User: The target is an autophagy-related protein from Pentapetalae.

Target sequence: MGKAKSFKDEFTFEQRLDEATDMLAKYPDRVPVIAEKYSRTDLPVLEKKKFLVPKDMSVGHFIHILSGRLRLAPGKALFVFVKDTLPQTSCLLNSVYETYKDEDGFLYMCYSSEKTFGGVATVL

Starting nanobody, numbered sequentially along its chain: QLQLVESGGGLVQAGGSLRLSCTASGSTYAMGWFRQGPGKEREFVAYILLVTGGIYYADSVKGRFTISRDNAKNTLYLQMNSLKSEDTAVYYCAATPPTPRAPRVWGKGTRVTVSS

Computed backbone of the complex, before any changes:
């Protein structure tokens, strides 16, 4: 269990850079996004993790699309994290992309059923 | 055939600065710099996506290196400030041709040595 390869484990840096470069050149009004399951959540794994998202789409709208792709029941909580940060749902994808884009040109997002990244801390 | 010619390498003391240049013979979607230090694998340094103007840096050089381009001269620059011994490497210019899925094109490299 837990042996699912992440996008970064599956492809070399140069492969990811080339793919993102091609996507951005071909679709200038979109941004390339990788959405992956948080390892400790019990949410399903997305069949397709690579997305071309319109720059003017809100984070909230993108979460709605992900909920549909995951076939979540109405009202089931879904949170999307970028570098341990929970972006506001009103933010545009382009703003999140420009702030958090990876060195390889992709925006990496992690989805979870929990509002807190990393779970409950052990109190000593 | 897309050709890349680098220049500007040399010997510099730690804390110093150096500017690398790379002239491309034709159109590109993107241009950038990679480097290979002694006994190390080639690593990403910086990249500029010419179509959108997007700029990307390796974390190890962020804040110290600046990539830029003179469109009229079809020339890419890498301004390297606050140089460290760890920056010692052969620096390769790289470019993405405008043909989808075409392989990245590489220059011959220019050597940078940072002495302490």
């Amino acid at each position: 269990m837990g042996k699912a390869k992440s996008f970064k484990d599956e492809f070399t840096f140069e492969q990811r850079l080339d793919e993102a470069t091609d996507m951005l050149a071909k679709y200038p009004d979109r941004v390339p996004v990788i959405a992956e399951k948080y390892s400790r959540t019990d949410l399903p794994v997305l069949e397709k993790k690579k997305f071309l998202v319109p720059k003017d789409m809100s984070v909230g709208h993108f979460i709605h699309i992900l909920s549909g792709r995951l076939r979540l029941a109405p009202g089931k909580a879904l949170f999307v994290f970028v570098k341990d940060t929970l972006p506001q749902t009103s933010c545009l994808l382009n703003s999140v992309y420009e702030t958090y884009k990876d060195e390889d040109g992709f925006l990496y997002m992690c989805y979870s059923s929990e509002k807190t990244f990393g779970g409950v801390a052990t109190v000593l | 055939q897309l050709q890349l010619v680098e220049s500007g390498g040399g010997l510099v003391q730690a804390g110093g600065s150096l500017r690398l240049s790379c002239t491309a013979s034709g159109s590109t979607y993107a241009m950038g710099w990679f480097r290979q230090g002694p006994g190390k694998e080639r690593e990403f340094v910086a990249y500029i996506l010419l179509v959108t103007g997007g700029i990307y840096y390796a974390d190890s050089v962020k804040g110290r290196f600046t990539i830029s381009r003179d469109n009229a001269k079809n020339t890419l620059y890498l301004q390297m400030n606050s140089l460290k011994s760890e920056d010692t490497a052969v620096y390769y210019c790289a470019a993405t041709p405008p043909t989808p899925r075409a392989p990245r094109v590489w220059g011959k490299g220019t050597r940078v040595t940072v002495s302490s």

Reply: Every structure and binding outcome here is computed by a model, not measured.

User: Can you tell me whether Pro97Glu in the binder damages the interface?

Reply: Yes, binding likely suffers. Pro97 has no steady target contact, yet the variant cannot be placed confidently. The contacts don't explain this, though proline's rigidity may help shape its loop.

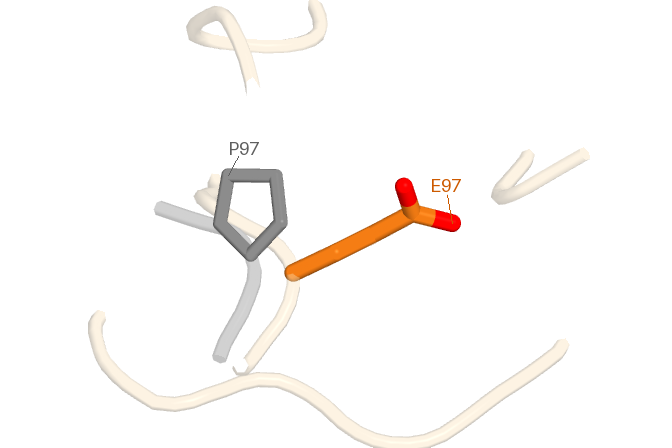
Pro97Glu overlaid on the earlier pose, with the old side chain gray and the new orange; target residues, blue in close-ups, are too distant to appear. In every panel, a dashed line is a polar contact in that particular model; the description keeps to bonds found in a majority of the models.

User: How is binding affected by Tyr47Ile, Leu49Phe and Thr96Trp together?

Reply: Negatively, the model predicts. Originally, Tyr47 rests against target Leu17, Leu49 against target Thr21 and Leu24, and Thr96 against that same threonine. The variant has no reliable pose. Removing one ring and adding two may spoil the fit, but no single mutation can be blamed.

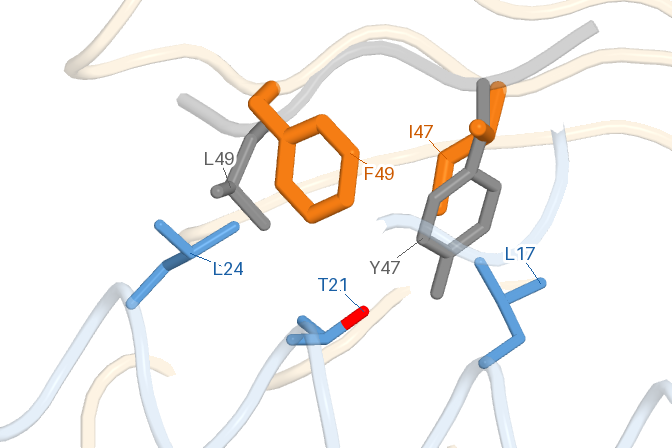
Leu49Phe and Tyr47Ile with target Leu17, Thr21 and Leu24.

User: Suppose Arg104His is introduced. What happens to binding?

Reply: It probably weakens. Arg104 forms salt bridges with target Glu14 and Asp18, while the histidine variant's placement is uncertain. Shorter and mostly uncharged, histidine presumably cannot serve that acidic pair.

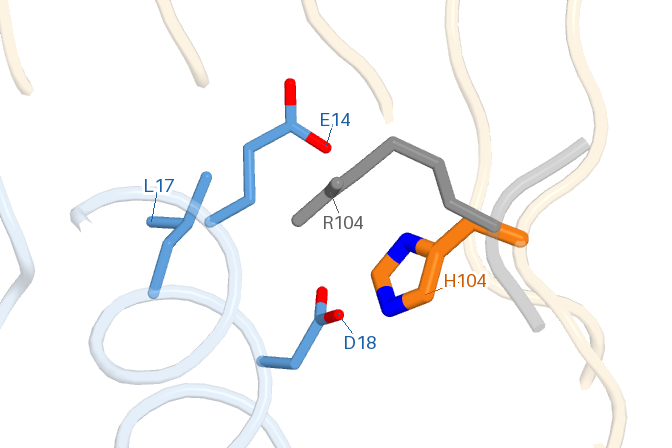
Arg104His overlaid on the earlier pose, with target Glu14, Leu17 and Asp18.

User: Does Leu49Tyr damage the interface?

Reply: Yes, predicted binding falls. Leu49 nestles against Thr21 and Leu24 on the target helix, and with tyrosine no dependable pose emerges. The ring may be too bulky there. The starting design remains the current lead.

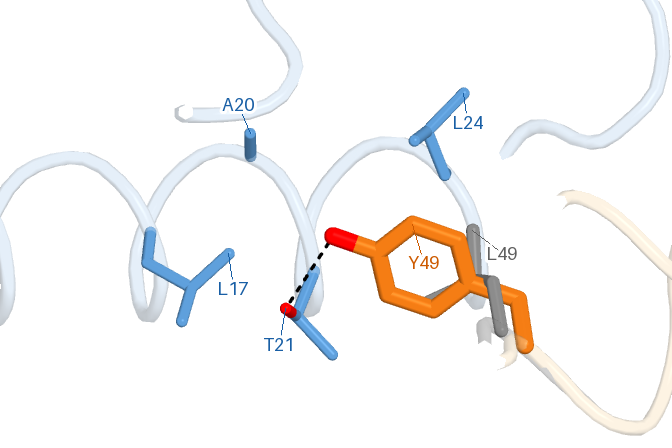
Leu49Tyr with target Leu17, Ala20, Thr21 and Leu24.

User: How does Tyr29Lys affect binding?

Reply: Very positively, by prediction, making this the current lead. Tyrosine leans on target Ala25, whereas lysine lies against target Thr21 and forms a salt bridge with target Asp22. That charge pairing plausibly drives the gain. Elsewhere, binder Asp59 settles against target Glu103, and binder Thr96 loses contact with target Thr21.

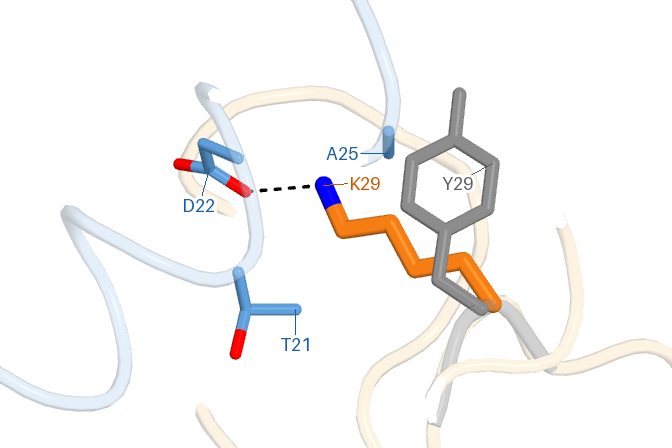
Tyr29Lys with target Thr21, Asp22 and Ala25.

User: Suppose Thr96Arg is added. What happens?

Reply: Binding likely improves, and this becomes the current lead. Thr96 has no steady partner now, but arginine lies along target Asp18 and forms salt bridges with it and target Asp22. A long, positive side chain seems to suit this acidic helix face. Binder Tyr47 also gains a hydrogen bond to target Thr21, while binder Phe34 loses contact with target Leu17.

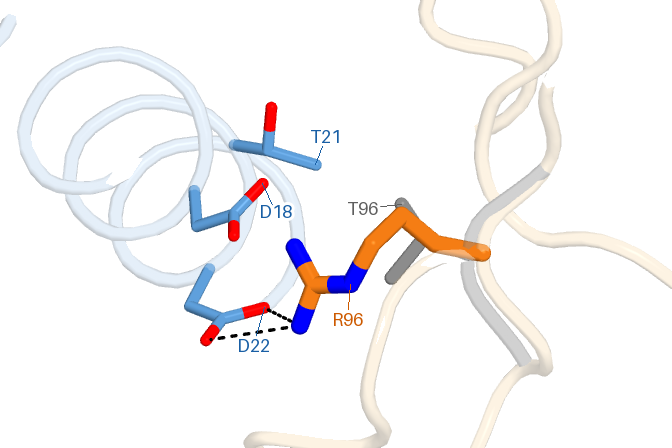
Thr96Arg with target Asp18, Thr21 and Asp22.

User: Would Thr52Glu harm the interface?

Reply: Yes, binding likely suffers. Both side chains rest on target Pro28, and glutamate even adds a salt bridge to target Lys55. The contacts don't account for the decline, so an extra charge pair is no guarantee of improvement.

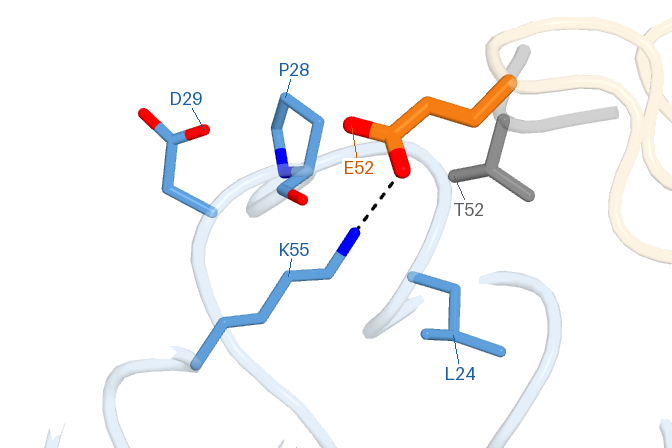
Thr52Glu with target Leu24, Pro28, Asp29 and Lys55.

User: How is binding affected by Thr52Ser?

Reply: Hardly at all in the model, so the current lead keeps threonine. Serine gives up the contact with target Pro28. Binder Leu49 gains contact with target Thr21, while binder Tyr47 loses its hydrogen bond there and binder Val51 leaves target Ala25. These shifts may be minor or may cancel out.

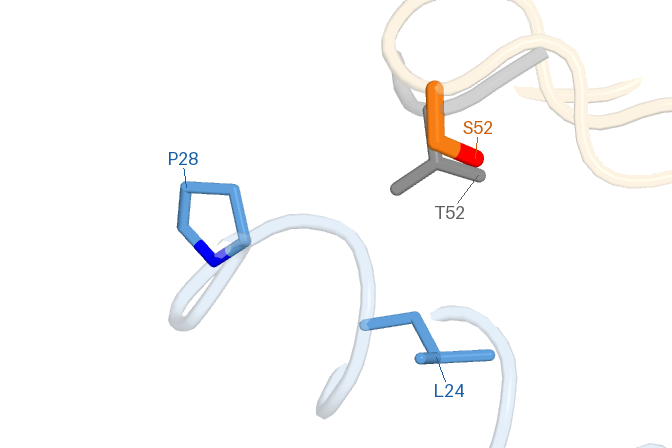
Thr52Ser with target Leu24 and Pro28.

User: If Tyr47Leu is introduced, what happens to binding?

Reply: It probably weakens sharply. Tyr47 covers target Leu17 and Thr21 and hydrogen-bonds to the latter, while leucine leaves the complex without a trustworthy pose. Since Thr52Ser loses that hydrogen bond at little cost, the broad ring may matter more than its hydroxyl.

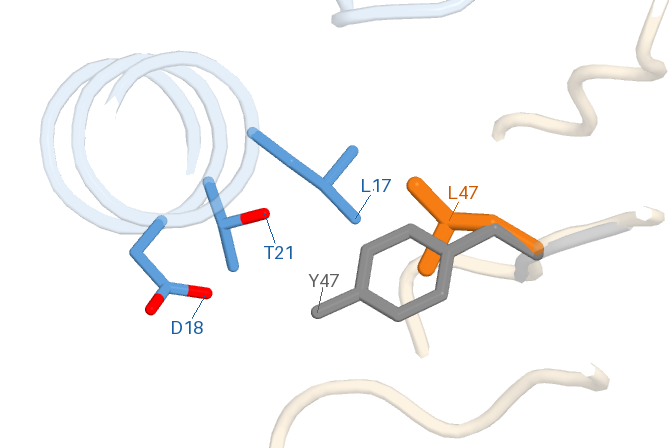
Tyr47Leu overlaid on the earlier pose, with target Leu17, Asp18 and Thr21.

User: Can you tell me whether Leu49Ile damages the interface?

Reply: No, it likely benefits binding, and it joins the current lead. Leucine here touches only target Leu24, while isoleucine also meets target Thr21. Nearby, binder Val51 gains contact with target Pro28, and binder Thr52 with target Leu24. Branching closer to the backbone may seat this whole stretch more snugly.

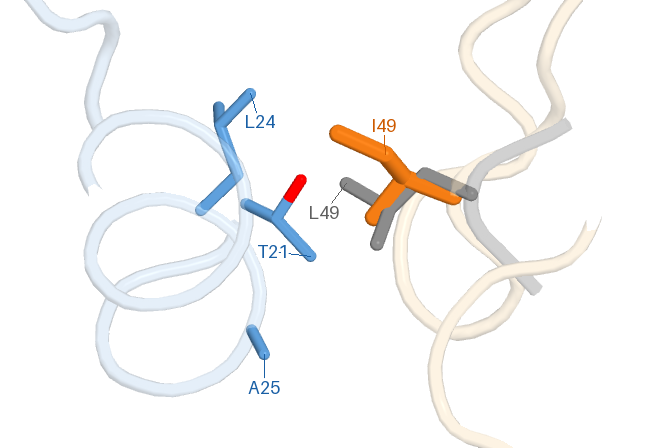
Leu49Ile with target Thr21, Leu24 and Ala25.

User: How does Arg96Ile affect binding?

Reply: Very negatively, according to the prediction. Arginine's salt bridges to target Asp18 and Asp22 disappear, and isoleucine only grazes target Asp18 and Thr21. Like the original threonine, it apparently lacks the reach and charge for these acids.

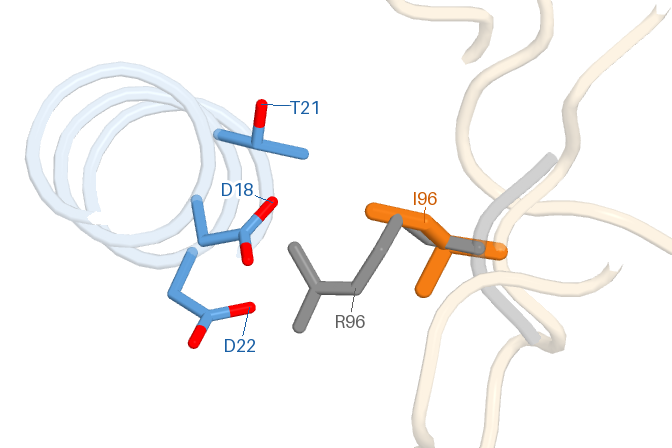
Arg96Ile with target Asp18, Thr21 and Asp22.

User: Suppose the binder carries Tyr56Gln. What happens?

Reply: Binding probably becomes much weaker. Tyr56 hydrogen-bonds to target Tyr97 and presses against Lys101 and Gly105 in a target loop. Glutamine merely brushes that loop and target Leu17, and binder Thr52 loses contact with target Leu24. A flexible amide seems a poor substitute for the flat ring.

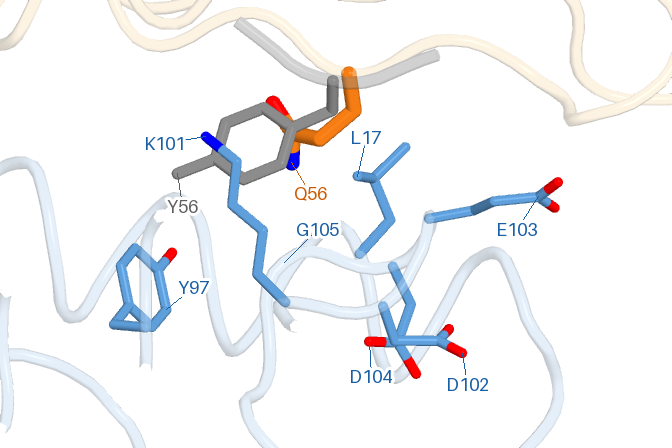
Tyr56Gln with target Leu17, Tyr97 and Lys101 through Gly105.

User: Does Arg101Asn in the binder harm the interface?

Reply: No, binding likely holds, and the current lead is unchanged. Either residue only skims target Asp22, which suggests that positive charge adds little unless it is placed to pair with an acid.

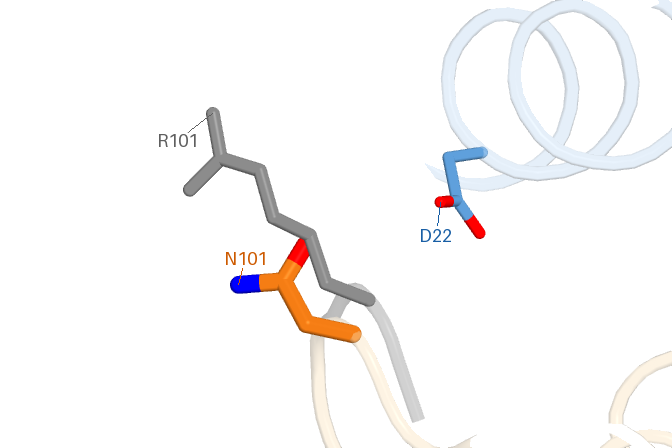
Arg101Asn with target Asp22.

User: How is binding affected by Tyr56Asp?

Reply: It is predicted to drop steeply. Where tyrosine engages target Tyr97, Lys101 and Gly105, aspartate yields no convincing pose. As with glutamine, losing the ring is a likely cause, and the target's acidic Asp102, Glu103 and Asp104 may also repel the new charge.

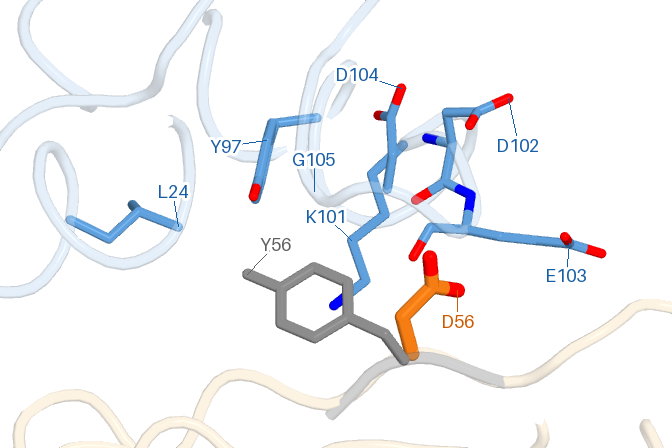
Tyr56Asp overlaid on the earlier pose, with target Leu24, Tyr97 and Lys101 through Gly105.

User: Suppose Val51Arg, Ile55Thr and Ala102Gly come together. What happens?

Reply: Binding likely improves, and all three enter the current lead. Val51 touches target Ala25 and Pro28; arginine keeps the proline contact and hydrogen-bonds to the alanine's backbone. Binder position 55 retains its backbone hydrogen bond to target Lys101, and binder position 102 has no steady contact either way. Binder Arg96 also gains a hydrogen bond to the backbone of target Asp18. The new bonds may help, but no mutation can be credited alone.

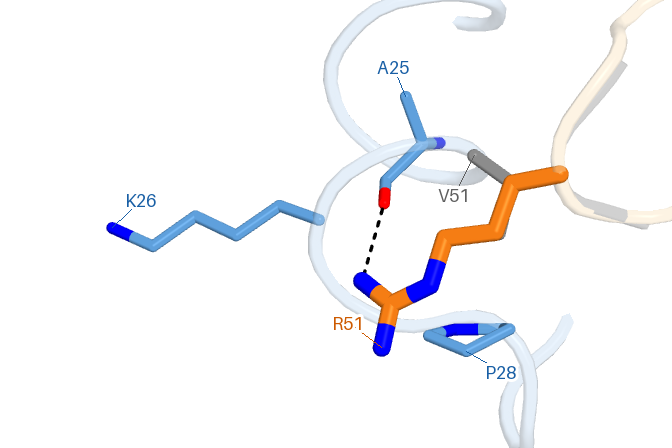
Val51Arg with target Ala25, Lys26 and Pro28.

User: Would combining Ile49Leu, Arg96Lys and Gly102Phe damage the interface?

Reply: Yes, binding likely suffers. Leu49 still meets target Thr21 and Leu24, and Phe102, like glycine, finds no steady partner. Lys96 scarcely reaches target Asp18, losing arginine's hydrogen bond and both salt bridges, while binder Thr52 slips off target Leu24. The lost bridges are a plausible cause, though this variant cannot separate the three mutations.

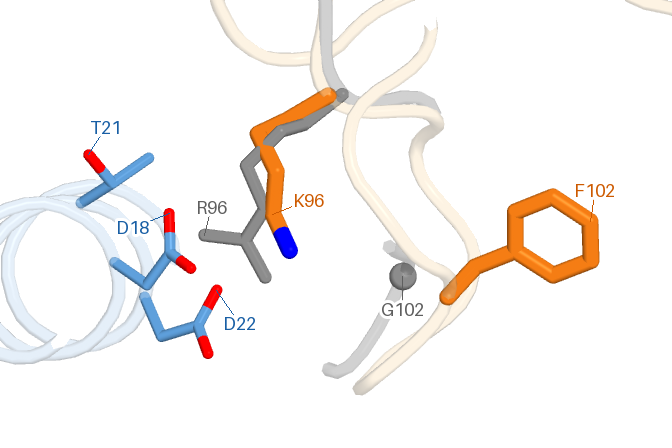
Arg96Lys and Gly102Phe with target Asp18, Thr21 and Asp22.

User: How does Thr55Val affect binding?

Reply: Little change is expected, and the current lead keeps threonine. Both residues hydrogen-bond to target Lys101 through their backbone, which may be why the side chain matters little.

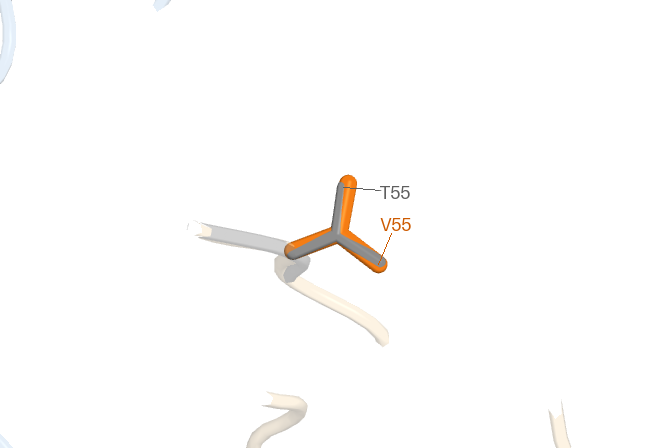
Thr55Val, with no target residue close enough to draw.

User: Which design is best overall, and what does this target want from a binder?

Reply: The best carries Tyr29Lys, Leu49Ile, Val51Arg, Ile55Thr, Thr96Arg and Ala102Gly. It has a confidently modelled interface and is predicted to bind far better than the start.

Final sequence: QLQLVESGGGLVQAGGSLRLSCTASGSTKAMGWFRQGPGKEREFVAYIILRTGGTYYADSVKGRFTISRDNAKNTLYLQMNSLKSEDTAVYYCAARPPTPRGPRVWGKGTRVTVSS

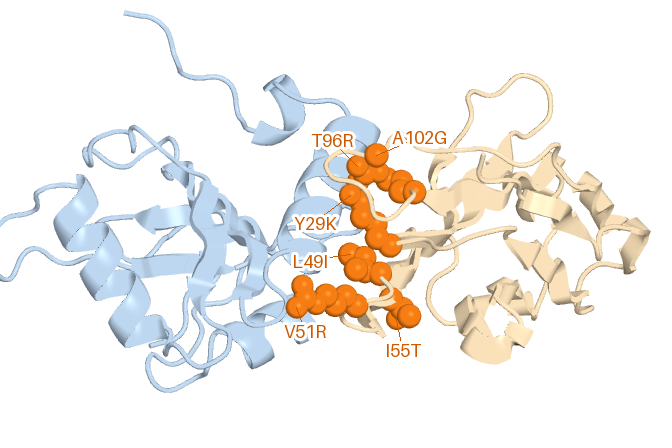
The whole final complex, with the target pale blue, the binder pale orange and side chains that differ from the start as orange spheres.

The predictions favor long, positive side chains facing the target helix's Glu14, Asp18 and Asp22. The binder supplies Lys29, Arg96 and Arg104, with its Arg42 also pairing with that glutamate. They also favor tyrosine at binder positions 47 and 56, the first against target Leu17 and Thr21, the second against target Tyr97 and the adjoining loop. At binder position 49, isoleucine fits target Thr21 and Leu24 best among the residues tried.

Around these, binder Phe44 covers target Phe13, Leu17 and Glu103, binder Arg51 and Thr52 meet target Pro28, and binder Thr55 and Asp59 make backbone hydrogen bonds to target Lys101 and Glu103. Binder positions 55 and 101 tolerate the mutations tried, and 52 accepts serine.

In the binder, the predictions argue against removing the rings at 47 or 56, adding one at 49, replacing the arginines at 96 or 104, and placing acids at 52, 56 or 97.